The target is the DUF5606 domain-containing protein from Sediminibacterium sp.

Target sequence: MEYNKLISVTGMSGLFEMLSSKNDGAIVKSLEDNTTKFVSSRIHNFSHLESIEVYTIRENVNLADVFKAMDASKEALPSEKDAAAVKSYFQKVYPDMDFERVYASDMKKMVKWYGVLKANNITIELTEAPEEGE

Starting minibinder sequence: QMSPFRRLYLYIRIRARKRRVRRRYRRYYRRNGGAGSPIVRALAAELAYLQYLRSQVADYIRFQ

Backbone model:
């Protein structure tokens, strides 16, 4: 299961693997319960995890960069339900994060999603764009 | 309305182009007198433009 196939869907909890795409949506598998379903792009917005960014005190970074910093850290992953512990964790692991624009609910979601990635043994790698014709 | 697939396609392309321009910017910055060099200023302007374009197709965790 590849990081570049992961999506989030508005109104639906958890993460999904995109199995196939269609003109009007996608067939996805829930990483929560392994169920397969069709997600209509007419009803739902979905976002590829690979295109999600996080505010920093400098230029925004890719969410994958935050997850890689979490992988490299020796800090114990906190419970996502403990907002103070979560903020303290990211202050140590990614100090350049903009804690004025990144809300507690955003950081909670990063911790929750990271737990899903680890539970599914997902390697965090971004798609390399082809260079042909440049 | 732009499909999620086209947004991802554009995001990946802009990210890759920005990475290439940033490498050139850093190389020329070291070799050509820093921010005063016309080539370095041109590359900085291109980086700013690519950052703007990327921001138009990026997603954010708040909206997930």
């Amino acid at each position: 299961m590849e990081y570049n196939k992961l999506i989030s869907v508005t109104g639906m909890s958890g993460l999904f693997e995109m199995l196939s795409s269609k003109n009007d949506g996608a067939i996805v598998k829930s990483l929560e319960d392994n169920t397969t379903k069709f997600v209509s792009s007419r009803i739902h917005n979905f976002s590829h995890l690979e295109s999600i960014e996080v505010y920093t005190i400098r230029e925004n970074v890719n969410l994958a960069d935050v997850f890689k910093a979490m992988d490299a850290s020796k800090e114990a992953l906190p419970s996502e339900k403990d907002a103070a512990a979560v903020k303290s964790y990211f202050q140590k692991v990614y100090p350049d994060m903009d804690f004025e624009r990144v809300y507690a609910s955003d950081m909670k979601k990063m911790v929750k999603w990271y737990g899903v990635l680890k539970a599914n043994n997902i390697t965090i790698e971004l798609t390399e764009a082809p260079e042909e014709g440049e | 309305q732009m499909s999620p697939f086209r947004r991802l396609y554009l995001y990946i392309r802009i990210r890759a182009r920005k990475r290439r321009v940033r490498r050139r910017y850093r190389r020329y910055y070291r070799r050509n007198g820093g921010a005063g060099s016309p080539i370095v200023r041109a590359l900085a302007a291109e980086l700013a433009y690519l950052q703007y374009l990327r921001s138009q197709v990026a997603d954010y965790i708040r909206f997930q």

All structures and binding effects described here are computed predictions, and none has been measured.

## Phe5Thr

What happens when Phe5Thr puts a small polar residue in the binder's first helix? The swap is computed to be neutral, so the starting design remains the running best. Phenylalanine nestles among target Met18, Ser21, Phe46 and His48, whereas threonine only hydrogen-bonds to Ser21. That bond, and a new contact between binder Leu8 and target Glu50, may offset the lost packing.

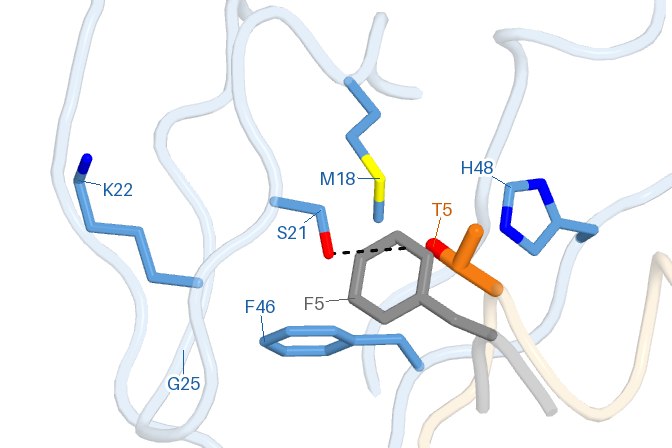
Phe5Thr, with the old side chain gray, the new one orange and target residues, including Met18, Ser21, Phe46 and His48, blue. The close-ups each come from a single predicted structure, whose polar contacts are dashed; the text counts only contacts that most of the models share.

## Ile61Trp

How does Ile61Trp fare in the binder's C-terminal loop? It is computed to be strongly unfavorable. Tryptophan keeps isoleucine's contacts with target Asp106, Lys109, Met110 and Trp113 and also reaches Ile52 and Leu63. However, binder Arg62 loses its salt bridge to target Asp106 and its hydrogen bond to Arg101, and binder Gln64 loses its bond to target Lys109. The bulky ring probably displaces its neighbors.

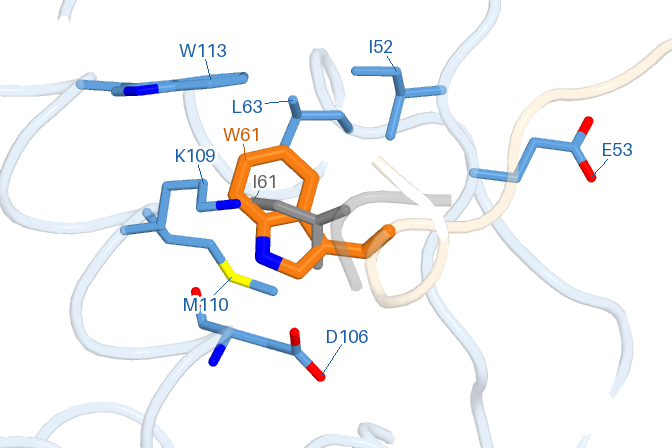
Ile61Trp among target Ile52, Asp106, Lys109, Met110 and Trp113.

## Arg20Lys

Does exchanging positive side chains with Arg20Lys matter in the first helix? The computed result is essentially unchanged, and the swap is not kept. Arginine's salt bridge with target Glu131 gives way to a hydrogen bond from lysine to the backbone of target Glu132, apparently an even trade.

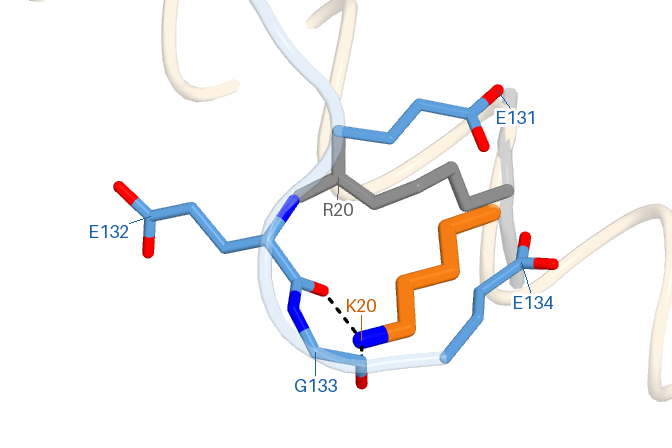
Arg20Lys beside target Glu131, Glu132 and Glu134.

## Phe63Leu/Gln64His

What does Phe63Leu/Gln64His do at the binder's tip? This mutant is computed to be unfavorable. Either residue at position 63 only grazes target Thr10. Histidine retains glutamine's hydrogen bonds to target Ser8 and Ser47, but leaves Ile52 and gains contacts around Thr10 and Phe46. Binder Arg62 also stops resting against target Asp106. The loop may sit less well, though neither swap can be blamed alone.

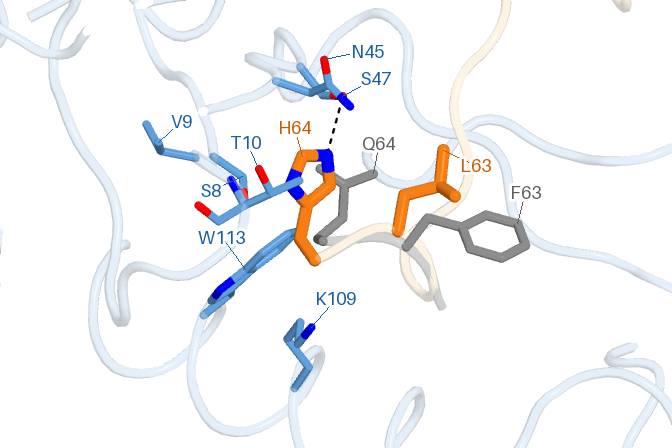
Phe63Leu/Gln64His with target Ser8, Thr10, Ser47, Lys109 and Trp113.

## Phe5Met/Arg15Pro

How does the first helix respond to Phe5Met/Arg15Pro? The pair is computed to be highly unfavorable, and the binder can no longer be placed reliably. The swaps remove the Phe5 ring and the arginine that formed a salt bridge with target Glu50, lay against Leu126 and bonded to the Thr127 backbone. Proline within a helix is a plausible cause, since it cannot donate a backbone hydrogen bond, but it is not tested alone.

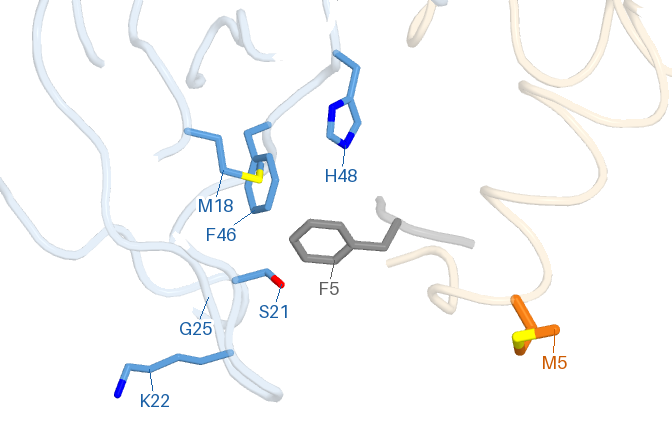
Phe5Met, laid onto the earlier design's pose, near target Met18, Ser21, Phe46 and His48.

## Pro4Gln/Leu8Ser

What if Pro4Gln/Leu8Ser makes the start of that helix more polar? The change is computed to be unfavorable. Proline leaned on target Phe46, while glutamine bonds to the backbones of His44 and Phe46. Serine keeps leucine's contact with target His48 and adds hydrogen bonds to it and Ser51. Such bonds compete with water and may not repay the loss of nonpolar surface.

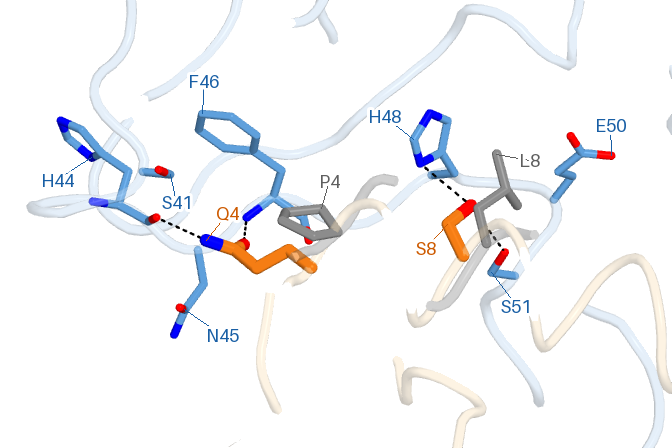
Pro4Gln/Leu8Ser alongside target His44, Phe46, His48 and Ser51.

## Leu8Arg/Tyr11Leu

Where does Leu8Arg/Tyr11Leu, on neighboring turns of the first helix, take the design? It is computed to be favorable and becomes the running best. Arginine touches target His48 as leucine did, and adds a salt bridge to Glu50 and a hydrogen bond to Thr127. Binder Leu11 stays against target Ser51 but gives up tyrosine's bonds to Glu53 and Asn62. Charge pairing with this acidic surface is a likely benefit, although the swaps' contributions cannot be separated.

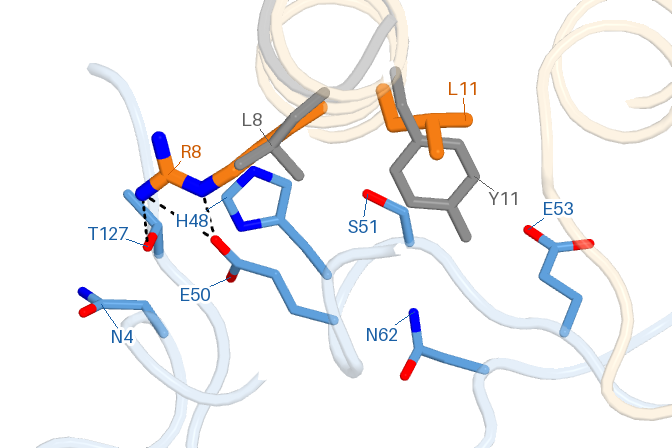
Leu8Arg/Tyr11Leu facing target His48, Glu50, Ser51, Glu53 and Thr127.

## Arg54Ser

With those swaps in place, what comes of Arg54Ser in the second helix? This mutant is computed to be favorable and takes over as the running best. Arginine formed salt bridges with target Glu53 and Glu59, whereas serine simply hydrogen-bonds to Glu53. Binder Lys18 also loses its bridge to target Glu59. The contacts do not explain the gain, though a short side chain may cost less to hold still.

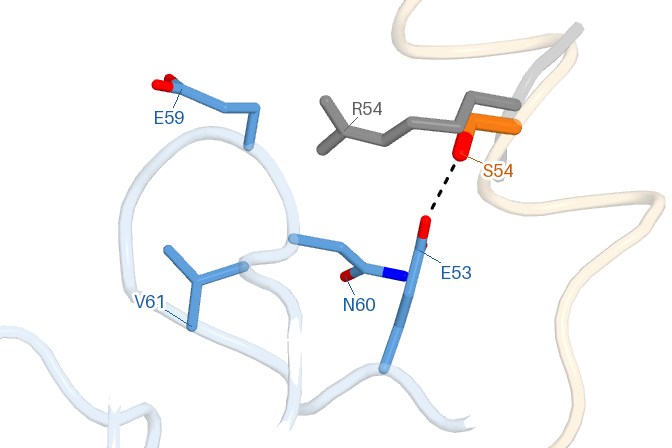
Arg54Ser next to target Glu53, Glu59 and Asn60.

## Pro4Ser/Leu11Ser

What is the effect of Pro4Ser/Leu11Ser in the first helix? Together the swaps are computed to be unfavorable. Position 4 still meets target Phe46, but serine at 11 scarcely reaches target Ser51, where leucine sat snugly. Binder Arg7 also leaves that target serine, and binder Arg8 lies less closely against target Glu50, suggesting a looser fit along the helix.

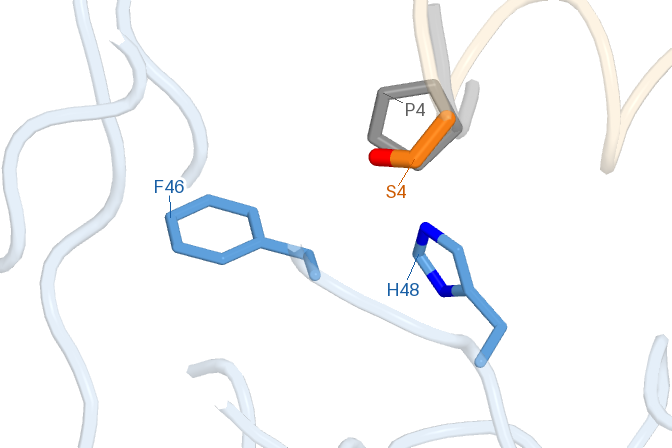
Pro4Ser near target Phe46 and His48.

## Arg7Lys/Arg8Asp

How does the same helix take Arg7Lys/Arg8Asp? The outcome is computed to be strongly unfavorable, with no dependable bound arrangement. Binder Arg7 had touched target Ser51, and binder Arg8 had paired with target Glu50. Aspartate would put a negative charge beside that glutamate, so repulsion is a reasonable inference, although the lysine may contribute.

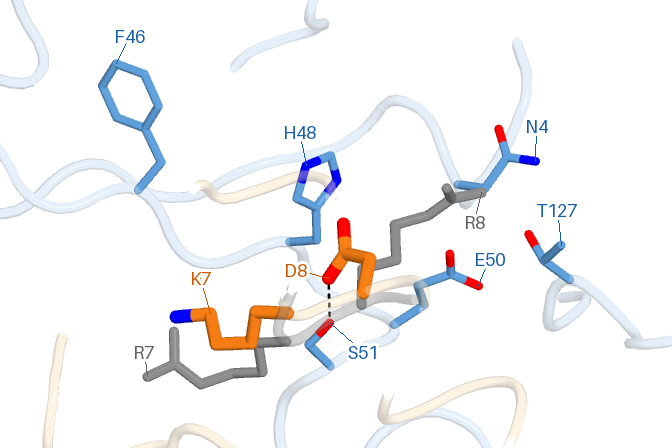
Arg7Lys/Arg8Asp with target His48, Glu50, Ser51 and Thr127.

## Arg8Tyr/Ser54Ala

What follows when Arg8Tyr/Ser54Ala alters both helices? This combination is computed to be very unfavorable. Tyrosine still touches target His48 and hydrogen-bonds to Glu50 and Thr127, but cannot form arginine's salt bridge. Alanine loses serine's bond to target Glu53, and binder Arg15 lets go of the target Thr127 backbone. The missing charge, the missing serine hydroxyl or both could be responsible.

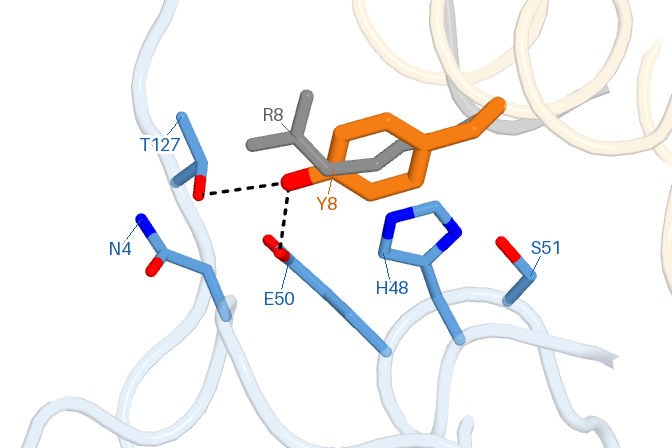
Arg8Tyr beside target His48, Glu50 and Thr127.

## Asp59Pro

What does Asp59Pro mean for the C-terminal loop? Proline here is computed to be unfavorable. The aspartate's backbone hydrogen-bonds to the backbones of target Ser51 and Glu53, and the residue also bonds to Ser47. Proline fits against target Ser47, Ser51 and Ile52, but of those bonds keeps only the one to Glu53. Its lack of an amide hydrogen probably breaks the backbone pairing with Ser51.

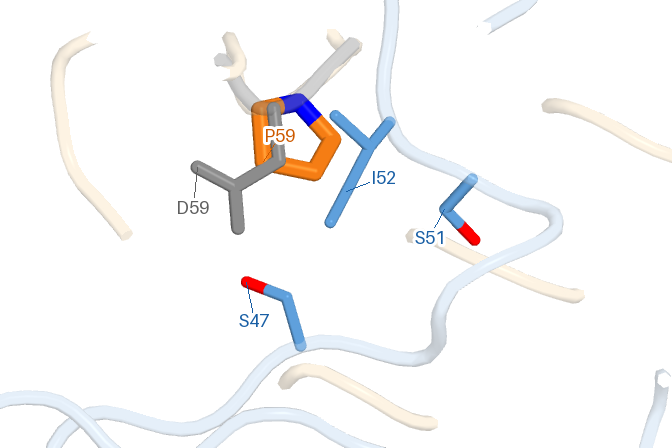
Asp59Pro against target Ser47, Ser51 and Ile52.

## Arg13Met

Does removing a charge from the first helix with Arg13Met make a difference? It is computed to be neutral, and the running best stands. Arginine has no lasting contact with the target, and methionine merely brushes target Ala129, so this position seems peripheral.

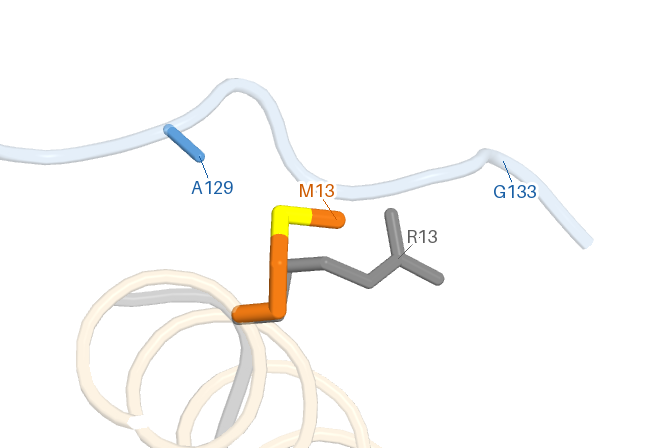
Arg13Met near target Ala129 and Gly133.

## Arg62Ile

And what about Arg62Ile in the C-terminal loop? The mutant is computed to be about level with the running best and is not adopted. Isoleucine keeps the contact with target Tyr103 but gives up the bond to Arg101 and the salt bridge to Asp106. Its backbone hydrogen-bonds to Asp106 instead, which may compensate. Losing that bridge is therefore unlikely to be the whole explanation for Ile61Trp.

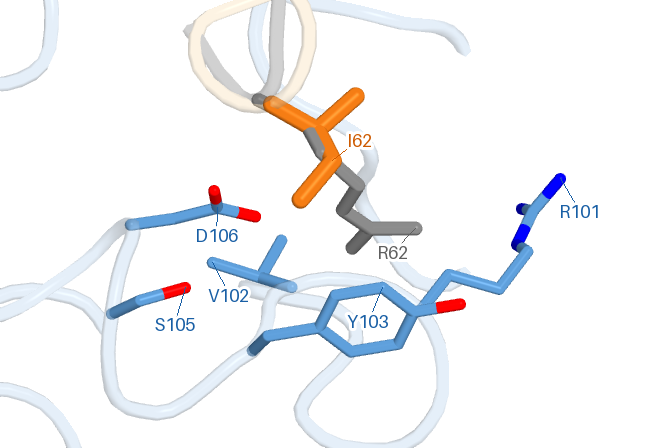
Arg62Ile with target Arg101, Tyr103 and Asp106.

## Arg20Lys in a new background

How does Arg20Lys behave now that the binder carries Arg8, Leu11 and Ser54? Once more it is computed to be neutral and is left out. Arginine here only rests against target Glu131, while lysine also reaches Glu134 and bonds to the Glu132 backbone. The target's acidic tail appears to accept either positive side chain.

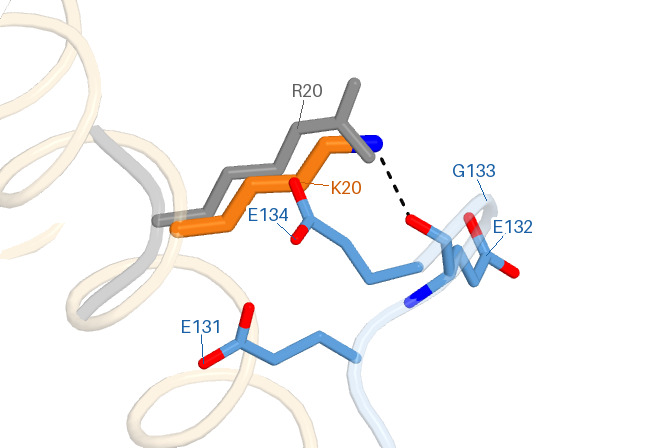
Arg20Lys alongside target Glu131, Glu132 and Glu134.

## Asp59Leu

What happens when Asp59Leu makes this loop position nonpolar? No appreciable change is computed, so aspartate stays. Leucine loses the hydrogen bond to target Ser47 and touches Ser47, Ser51 and Ile52, much as proline did, but it preserves the backbone bonds to both Ser51 and Glu53. The comparison suggests that backbone pairing matters more here than the acidic side chain.

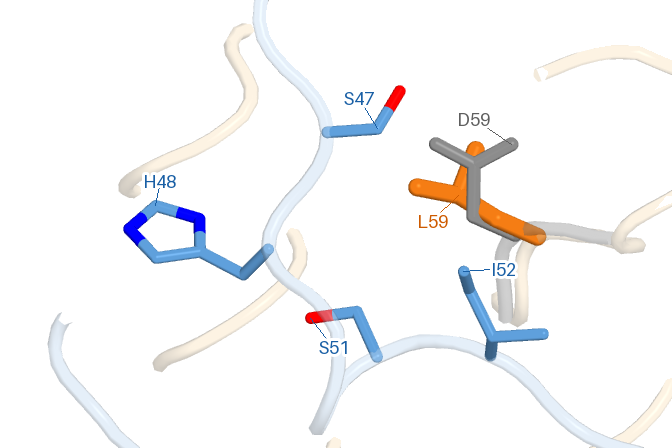
Asp59Leu against target Ser47, Ser51 and Ile52.

## Arg17Pro/Arg19Asn

How does Arg17Pro/Arg19Asn play out farther along the first helix? The pair is computed to be unfavorable. Neither residue at position 17 holds on to the target. Asparagine at 19 loses arginine's salt bridges to target Glu128 and Glu131 and its bond to the Ala129 backbone, and binder Ala16 and Arg20 lose contact with that stretch too. Lost charge pairing and a helix distorted by proline are both plausible causes.

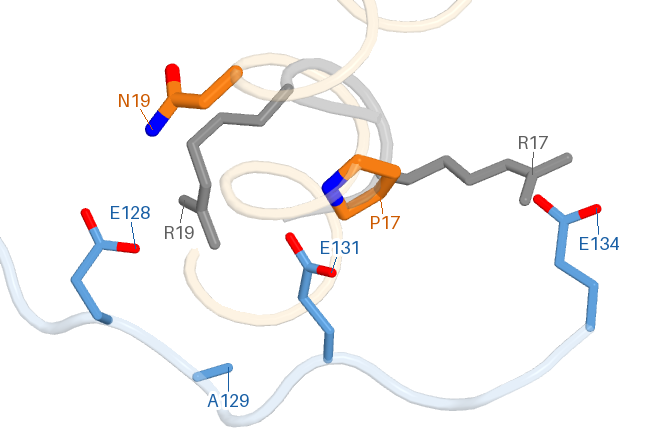
Arg17Pro/Arg19Asn near target Glu128, Ala129 and Glu131.

## What this target wants

The best design overall is the Arg54Ser mutant, which carries Leu8Arg/Tyr11Leu/Arg54Ser and is predicted to bind better than the starting design.

Its sequence: QMSPFRRRYLLIRIRARKRRVRRRYRRYYRRNGGAGSPIVRALAAELAYLQYLSSQVADYIRFQ

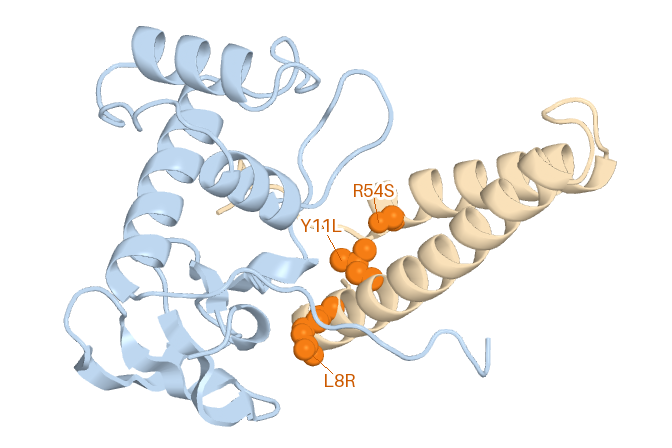
The whole final complex, with the target pale blue, the binder pale orange and the side chains of Leu8Arg/Tyr11Leu/Arg54Ser as orange spheres.

The predictions favor a first helix that presents positive side chains to the target's acidic surface: binder Arg8 and Arg15 toward target Glu50 and Thr127, and binder Arg19 toward target Glu128 and Glu131. Nonpolar binder Pro4 and Leu11 lie against target Phe46 and Ser51, respectively. These positions were changed only in paired swaps, so their individual importance is inferred. In the second helix, a small serine at 54, bonded to target Glu53, is preferred to arginine.

In the binder's C-terminal loop, the predictions favor a residue at 59 whose backbone can pair with target Ser51 and Glu53, and a medium-sized hydrophobic side chain such as isoleucine at 61, against target Met110 and Trp113. Binder Phe63 and Gln64 are preferred to the leucine and histidine pair. There is more freedom elsewhere, with threonine tolerated at binder position 5, methionine at 13, lysine at 20, leucine at 59 and isoleucine at 62.

The computed outcomes argue against tryptophan at 61 and proline at 59. With less certainty about the individual swaps, they also argue against proline at 15 or 17, aspartate, serine or tyrosine at 8, serine at 11 and alanine at 54. On this target, added contacts alone do not ensure better predicted binding, and matching charge, side-chain size and backbone pairing appears to be the better guide.